# Designing an antibody Fv against a Coprobacillaceae transposase

The target is a transposase IS891/IS1136/IS1341 domain-containing protein from Coprobacillaceae, possibly just one domain of it.

Target sequence: METVDREVGIEIDIVECIFTINGLSIQRVDVLENIEKLEKQLLRQKRRLSRKEQNSNNSKAVLEKIKKIENKLDNVYNDYMNKCISVVIKSNPSCVVIVENNQKFLQKYYEFVIRMKVRCKMHGIEFKVLNTYA

Starting Fv: VH: EVQLVQSGAEVKKPGSSVKVSCKASGGSIEYYLTSWVRQAPGQGLEWMGAIAAAVGAINYAQKFQGRVTITADESTSTAYMELSSLRSEDTAVYYCARAAPGKLVLQYWGQGTLVTVSS VL: NFMLTQPHSVSESPGKTVTISCTRSSGSIESNDVQWYQQRPGSAPTTVIYEDVFRPSGVPDRFSGSIDSSSNSASLTISGLKTEDEADYYCQSIDYSKRSFVFGGGTKLTVL

A model of the two together, with the target as the first chain:
Amino acid sequence: METVDREVGIEIDIVECIFTINGLSIQRVDVLENIEKLEKQLLRQKRRLSRKEQNSNNSKAVLEKIKKIENKLDNVYNDYMNKCISVVIKSNPSCVVIVENNQKFLQKYYEFVIRMKVRCKMHGIEFKVLNTYA
Amino acid sequence: EVQLVQSGAEVKKPGSSVKVSCKASGGSIEYYLTSWVRQAPGQGLEWMGAIAAAVGAINYAQKFQGRVTITADESTSTAYMELSSLRSEDTAVYYCARAAPGKLVLQYWGQGTLVTVSS
Amino acid sequence: NFMLTQPHSVSESPGKTVTISCTRSSGSIESNDVQWYQQRPGSAPTTVIYEDVFRPSGVPDRFSGSIDSSSNSASLTISGLKTEDEADYYCQSIDYSKRSFVFGGGTKLTVL
């Protein structure tokens, strides 16, 4: 059987829904379009809120709608991230290396890195982040 | 519940350096973004930089680039901010603040550390 | 970085409503979430609004946040003002292109 350690380099563009494995990139346009649709709905509700009387029953109803849209967005991101992670874990690498990118301050990028790290630990896979410390 | 405890007040001479610590209780430091924010007497909040160890990230505000060093020691759950070449205008209260896991809002704040720079 | 501009001070009587503005200098206010912090004298800031509109647990519902694209601003509104609301208030956002946190200059709220 194979005795050679195999590193897998990954990069995720959570904004464009592009996942790169060893330089090969795949964009989930369907996921991106769904996210964009939900974000437009979210902005419409936030604009409605600015027009409502503060602390009214109507403003509370709009806040509940905003919360529901945020939950839907979370679900879409979580599903996308979990599927990306599963593809990598199923390939059974000896080590996963995340390539640093300009999205490291994004909440969903942060969540992706943590989830990948946890899944690697569960499967005995070594996990590294390319260090950009000054 | 995360509590952030910072090192005590310091009096420094111009041209020297200060290193402020920020120890977290409860939870691993590597999963939080830790920011350093200062406030000069009578002034507003000024972001200095942040470290997110889990994603291998350190970013500094341009104003402080070259003078500030932010580090973390995961074994002791402690973040550090070191500011060099101190001037009198660096007299301020220095805060560490942390975003909750998966958030970028600074939900947890240390008590602040007064650094006085005087001759 | 873009800048966030707040009025230096606002004042209002107990029981009334005050609105504190936070105007973004370039790019859209809608592009980046806005947080609001309250800071009483001698204390560290605490969060009163996050992600434009949400209150953390324990923050009274008389605190509300909103955004307005036409003025390119966020607002913190405090209704039913109490003397304990007297504090400095800061808006904050994130400039992703510069990978930095941006604070507004702060607003001193006086309750007279």
């Amino acid at each position: 059987m194979e005795t050679v350690d195999r590193e897998v380099g990954i990069e995720i563009d959570i904004v464009e829904c592009i996942f790169t494995i060893n330089g090969l990139s795949i964009q989930r346009v369907d996921v991106l379009e769904n996210i964009e649709k939900l974000e437009k709905q979210l902005l419409r509700q936030k604009r409605r809120l600015s027009r409502k009387e503060q602390n009214s029953n109507n403003s509370k109803a709009v806040l509940e709608k905003i919360k529901k849209i945020e939950n839907k967005l979370d679900n879409v991101y979580n599903d996308y991230m979990n599927k990306c992670i599963s593809v990598v874990i199923k390939s059974n690498p000896s080590c996963v290396v995340i390539v640093e990118n300009n999205q490291k301050f994004l909440q969903k990028y942060y969540e992706f890195v943590i989830r990948m790290k946890v899944r690697c630990k569960m499967h005995g896979i070594e996990f590294k982040v390319l260090n950009t410390y000054a | 519940e995360v509590q952030l405890v910072q090192s005590g007040a310091e009096v420094k001479k111009p041209g020297s350096s200060v290193k402020v610590s920020c120890k977290a209780s409860g939870g691993s430091i590597e999963y939080y973004l830790t920011s350093w924010v200062r406030q000069a007497p009578g002034q507003g909040l000024e972001w200095m930089g942040a470290i997110a160890a889990a994603v291998g990230a350190i970013n500094y505000a341009q104003k402080f680039q070259g003078r500030v060093t932010i580090t973390a020691d995961e074994s002791t759950s402690t973040a550090y901010m070191e500011l060099s070449s101190l001037r009198s205008e660096d007299t301020a209260v220095y805060y560490c603040a942390r975003a909750a896991p998966g958030k970028l809002v600074l939900q947890y704040w240390g008590q602040g550390t007064l650094v006085t720079v005087s001759s | 970085n873009f800048m966030l501009t707040q009025p230096h001070s606002v004042s209002e009587s107990p029981g009334k409503t005050v609105t504190i503005s936070c105007t973004r200098s370039s790019g859209s206010i809608e592009s980046n979430d806005v947080q609001w912090y309250q800071q009483r004298p001698g204390s560290a800031p605490t969060t009163v609004i996050y992600e434009d509109v949400f209150r953390p647990s324990g923050v009274p519902d008389r605190f509300s946040g909103s955004i307005d694209s036409s003025s390119n601003s966020a607002s913190l509104t405090i209704s039913g003002l109490k003397t304990e609301d007297e504090a400095d208030y800061y808006c904050q956002s994130i400039d992703y292109s510069k990978r930095s946190f941006v604070f507004g200059g702060g607003t001193k709220l006086t309750v007279l």

The antibody's heavy and light chain residues carry the prefixes H: and L:, target residues have none, and numbering is sequential along each chain. All structures and binding effects come from computer modelling, not measurement.

The site has two main parts. Initially, light chain CDR-L1, CDR-L2 and framework residues meet a largely helical, charged surface including K46, R47 and E70. The heavy chain loops and CDR-L3 meet a more hydrophobic stretch around F105, Y110 and I114.

## 1. L:F54A

What is the expected binding outcome of L:F54A?

Prediction: Probably greatly diminished binding, so the starting design remains the running best. This CDR-L2 phenylalanine lies against I66, K67 and E70. With alanine, no reliable bound arrangement emerges, suggesting that a methyl group cannot replace the ring.

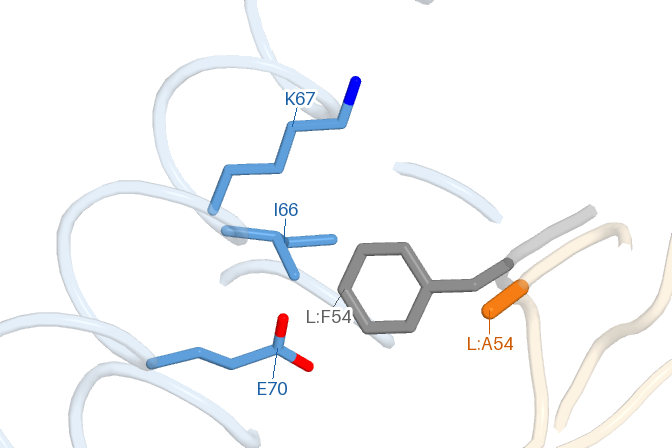
L:F54A near I66, K67 and E70, with the old side chain gray, the new one orange and target residues blue. The close-ups each come from a single predicted structure, whose polar contacts are dashed; some don't hold up in repeat predictions, and the text doesn't count them.

## 2. H:P101I and H:G102F

Would the H:P101I, H:G102F variant bind better or worse than the running best?

Prediction: Far worse, and both changes are dropped. In CDR-H3, the proline has no steady contact, while the glycine backbone hydrogen-bonds to Q107. The variant cannot be placed confidently. Either change might distort the loop.

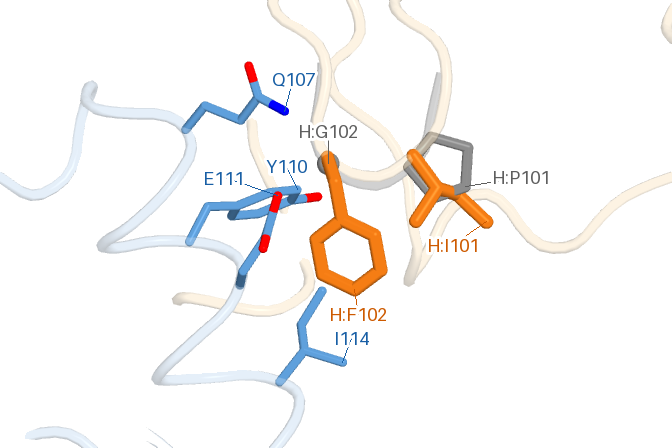
H:P101I and H:G102F with Q107, Y110, E111 and I114.

## 3. L:F54H

Does L:F54H raise, lower or preserve binding?

Prediction: It raises it, giving a new running best. Histidine gives up contact with I66 and K67 but stays against E70 and hydrogen-bonds to it. A ring bearing a donor plausibly suits this carboxylate. Elsewhere, H:L104 meets F105.

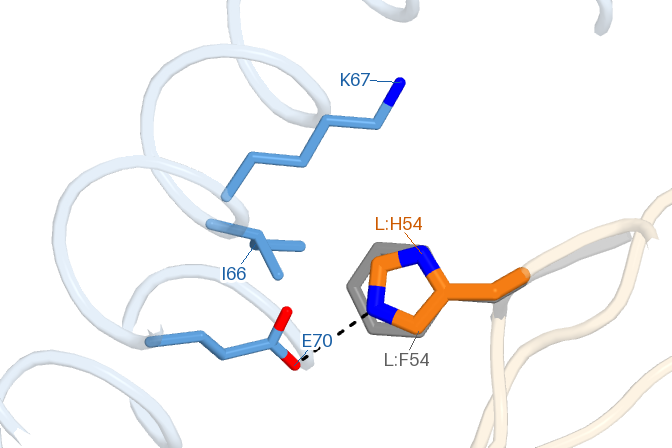
L:F54H with I66, K67 and E70.

## 4. L:Y96D

What's the binding outcome of L:Y96D?

Prediction: An improvement, which is carried forward. This CDR-L3 position moves from F105 and L106 to K104, whose positive charge may favor aspartate, although no salt bridge appears between them. Elsewhere, L:D33 pairs with K46, while two heavy chain hydrogen bonds to Y110 disappear.

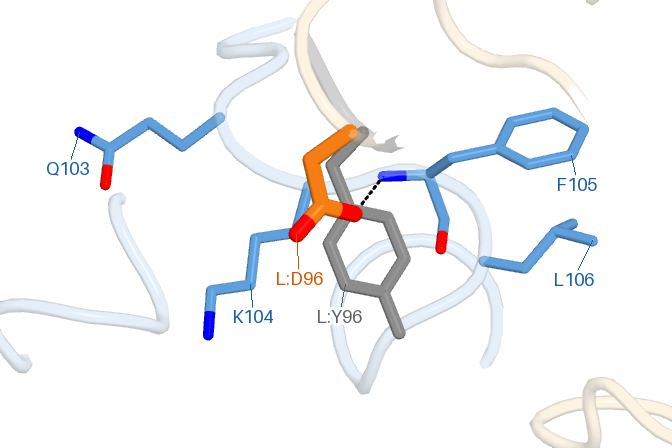
L:Y96D with K104, F105 and L106.

## 5. L:H54F

How would L:H54F change the interaction?

Prediction: It would weaken it, so histidine stays. Restoring phenylalanine recovers contact with I66 and K67 but removes the hydrogen bond to E70. That bond seems to be worth more than the extra packing.

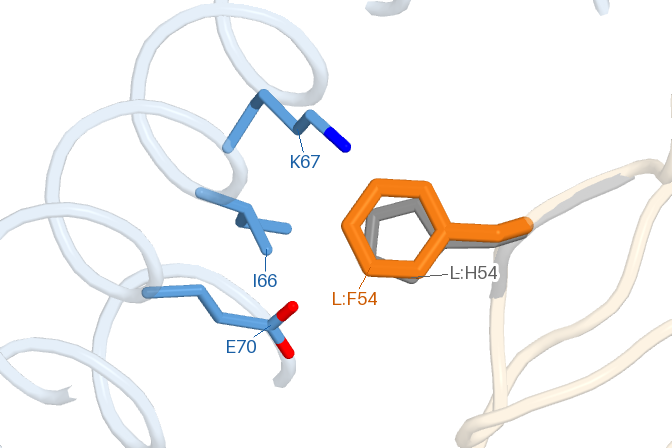
L:H54F with I66, K67 and E70.

## 6. L:H54K and L:F101I

Do L:H54K and L:F101I together tend to improve or spoil binding?

Prediction: They tend to spoil it severely, and neither is kept. The changes replace the histidine bonded to E70 and a CDR-L3 ring touching F105, and no dependable complex results. Lysine might seem a natural partner for E70, but its own effect cannot be separated here.

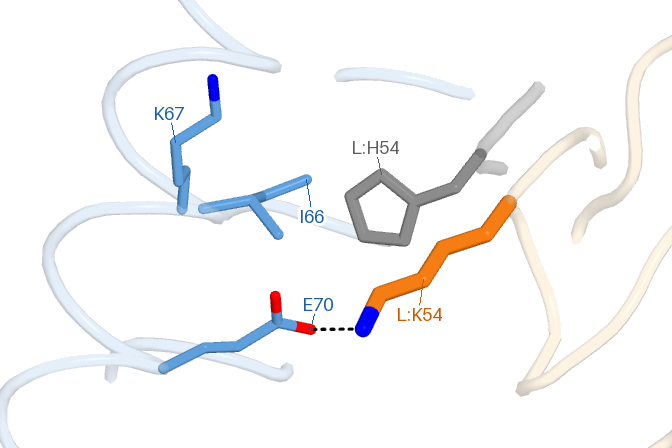
L:H54K with I66, K67 and E70.

## 7. H:L33Y

What is the expected binding outcome of H:L33Y?

Prediction: Probably unchanged binding, so leucine stays. This CDR-H1 position trades F105 for Y110. L:D96 gains a hydrogen bond to the L106 backbone, but three CDR-L3 residues leave F105, so gains and losses may cancel.

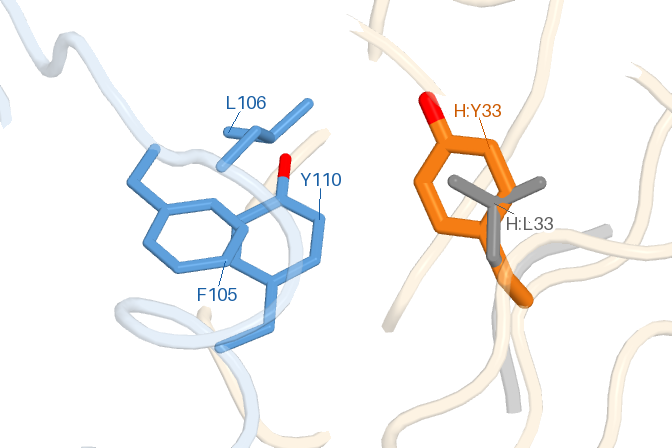
H:L33Y with F105, L106 and Y110.

## 8. H:Y31F and L:H54Y

Would the H:Y31F, L:H54Y variant bind better or worse than the running best?

Prediction: Worse, and it is set aside. In CDR-H1, phenylalanine keeps I114 but loses V118. L:Y54 touches K67 and E70 without histidine's hydrogen bond, perhaps because its hydroxyl is poorly placed. Either change could be responsible.

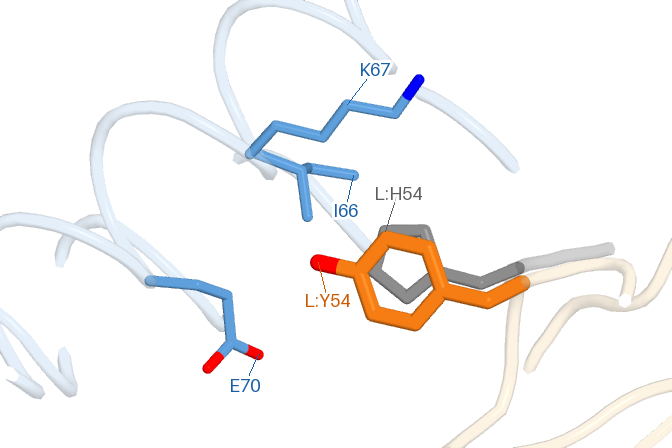
L:H54Y with I66, K67 and E70.

## 9. H:Y31N and H:A52L

Do H:Y31N and H:A52L raise, lower or preserve binding?

Prediction: They raise it, and both join the running best. Asparagine only grazes I114, where tyrosine covered I114 and V118. In CDR-H2, leucine reaches Y110 and I114, where alanine had no steady contact, plausibly taking over the hydrophobic packing. L:D96 also bonds to the L106 backbone. The credit belongs to the pair.

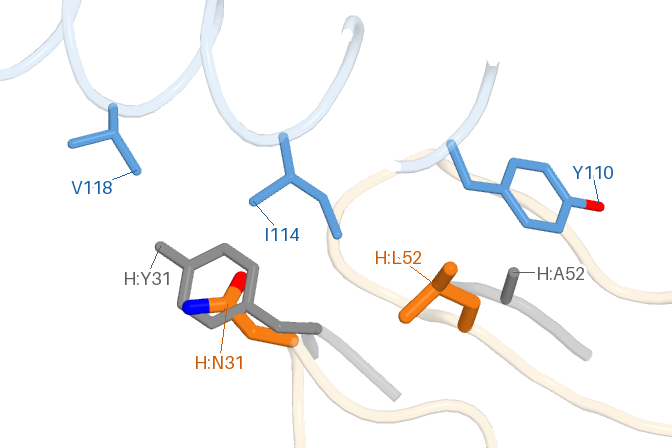
H:Y31N and H:A52L with Y110, I114 and V118.

## 10. H:V105G and L:D96Y

What's the binding outcome of H:V105G with L:D96Y?

Prediction: A large reduction, so both are discarded. L:Y96 still touches L106 but loses aspartate's hydrogen bond to that backbone and its contacts with K104 and F105. Neither H:V105 nor H:G105 steadily contacts the target, though glycine could loosen CDR-H3.

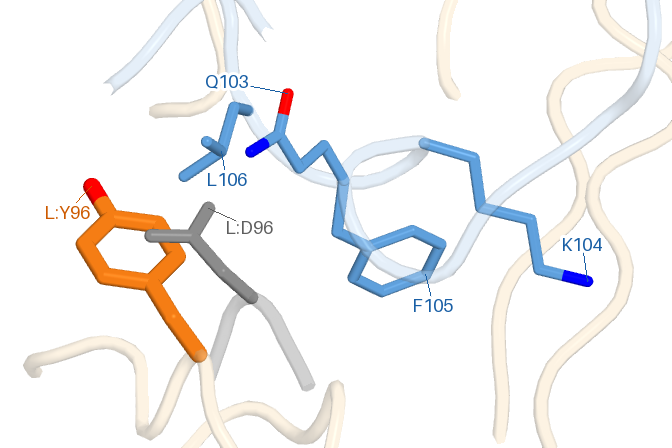
L:D96Y with K104, F105 and L106.

## 11. L:D96Q and L:R99Y

How would L:D96Q with L:R99Y change the interaction?

Prediction: They would weaken it, and the running best stands. Glutamine keeps only packing against L106. Tyrosine meets N102, K104 and F105 and bonds to the N102 backbone, but arginine's salt bridge to E100 is gone. Removing two CDR-L3 charges may cost more than these contacts return.

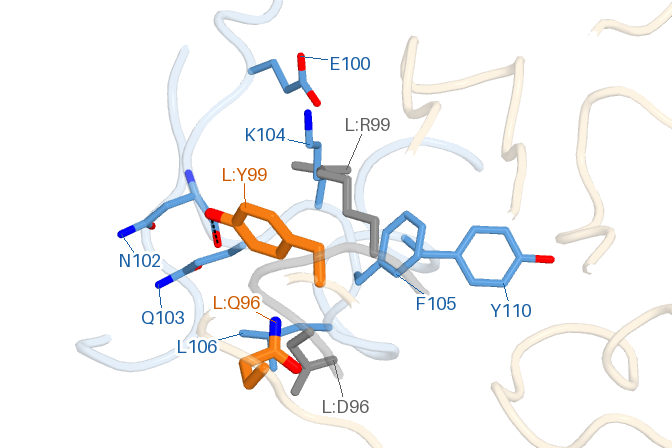
L:D96Q and L:R99Y with E100, N102, K104, F105 and L106.

## 12. L:H54D

Does L:H54D tend to improve or spoil binding?

Prediction: It tends to spoil it badly, so histidine is retained. Aspartate loses the ring's packing and hydrogen bond and puts a negative charge beside E70, which probably repels it.

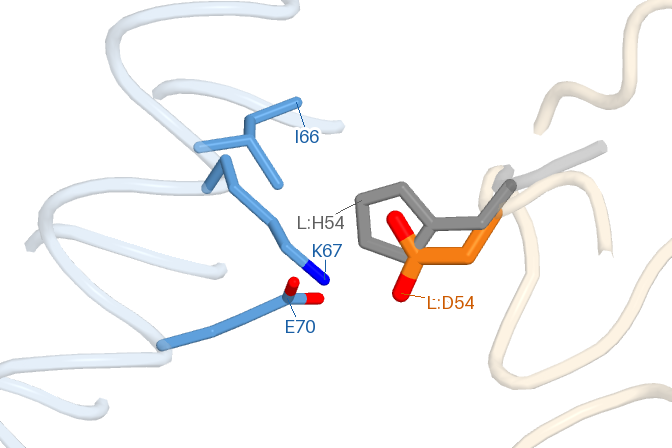
L:H54D with I66, K67 and E70.

## 13. H:N31F and H:A54W

What is the expected binding outcome of H:N31F with H:A54W?

Prediction: Probably diminished binding, and neither is adopted. H:F31, like asparagine, only brushes I114. In CDR-H2, tryptophan turns alanine's glancing contacts into packing against I114, K117 and V118, plus a backbone hydrogen bond to K117. However, H:E30 loses its salt bridge to K117 and H:V55 leaves Y110, which may outweigh those gains.

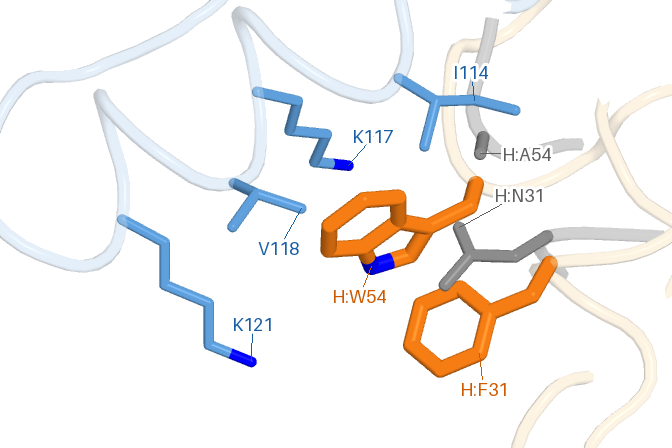
H:N31F and H:A54W with I114, K117 and V118.

## 14. H:V55F

Would the H:V55F variant bind better or worse than the running best?

Prediction: Much worse, so valine stays. Phenylalanine keeps V113 and I114 but exchanges Y110 for V129. Nearby, H:L52 loses I114 and H:A57 loses Y110, suggesting that the bulky ring displaces CDR-H2.

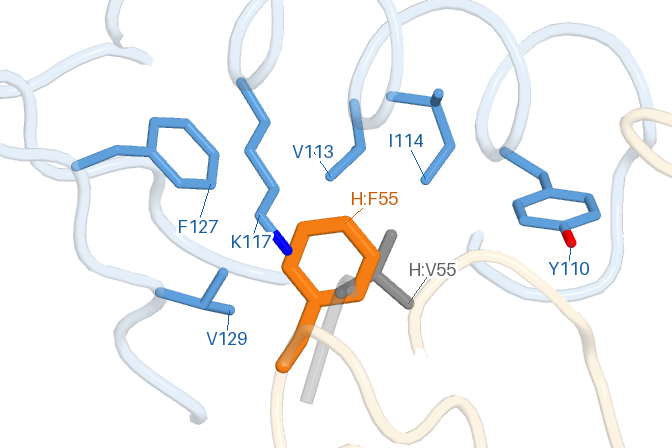
H:V55F with Y110, V113, I114 and V129.

## 15. L:H54W

Does L:H54W raise, lower or preserve binding?

Prediction: It roughly preserves it, and the running best keeps histidine. Tryptophan also has a ring NH and retains the hydrogen bond to E70. Its added reach to L63 and I66 brings no clear benefit.

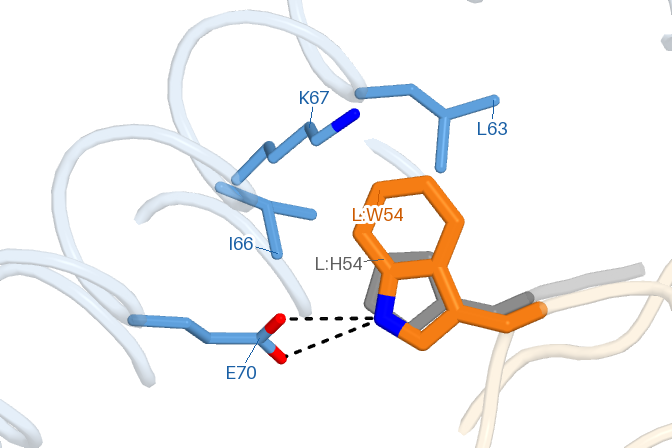
L:H54W with L63, I66, K67 and E70.

## 16. H:A57S and H:A100G

What's the binding outcome of H:A57S with H:A100G?

Prediction: An improvement, and both are kept. In CDR-H2, alanine's packing against Y110 gives way to serine's faint contacts with F105, Y110 and Y133. Neither H:A100 nor H:G100 steadily touches the target, so direct contacts do not explain the gain. CDR-H3 may settle differently, since H:K103 now meets Q107 and H:L104 makes a backbone hydrogen bond to it.

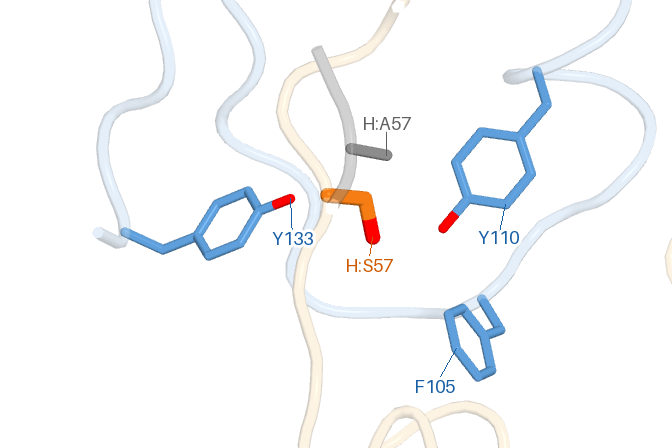
H:A57S with F105, Y110 and Y133.

## What this target wants

Overall best design: VH: EVQLVQSGAEVKKPGSSVKVSCKASGGSIENYLTSWVRQAPGQGLEWMGAILAAVGSINYAQKFQGRVTITADESTSTAYMELSSLRSEDTAVYYCARAGPGKLVLQYWGQGTLVTVSS VL: NFMLTQPHSVSESPGKTVTISCTRSSGSIESNDVQWYQQRPGSAPTTVIYEDVHRPSGVPDRFSGSIDSSSNSASLTISGLKTEDEADYYCQSIDDSKRSFVFGGGTKLTVL

It carries H:Y31N, H:A52L, H:A57S, H:A100G, L:F54H and L:Y96D. Its interface is confidently modelled, and it is predicted to bind far better than the start.

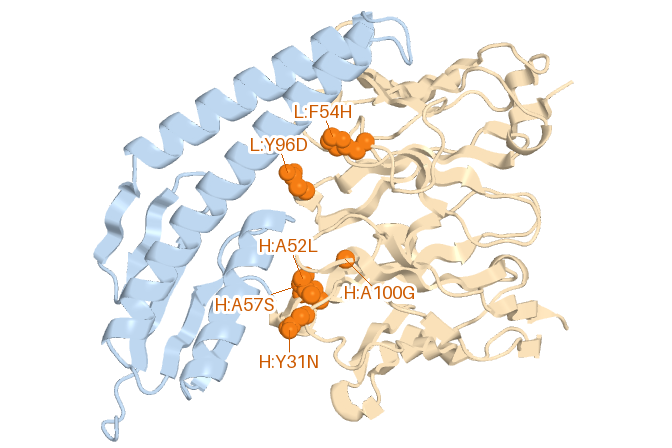
The final complex, with the target pale blue, the binder pale orange and side chains that differ from the start as orange spheres.

On the charged surface, the predictions favor a ring at L:54 that hydrogen-bonds to E70, either histidine or tryptophan. Around it, L:V53 covers L49, L63 and I66, while acidic L:E30 pairs with R47, and L:D33 and L:D52 with K46, though these positions were never varied.

Around F105, they favor aspartate over tyrosine at L:96, with L:I94, L:R99 and L:F101 also meeting the target's ring. Beside Y110, they favor moderate aliphatic side chains: valine at H:55 and leucine at H:52, the latter introduced together with H:N31. CDR-H3 holds Q107, and H:E30 and H:N31 hold K117.

The predictions argue most clearly against alanine or aspartate at L:54 and phenylalanine at H:55. Paired changes also suggest caution about adding bulk at H:54, H:101 or H:102, or removing the charges at L:96 and L:99.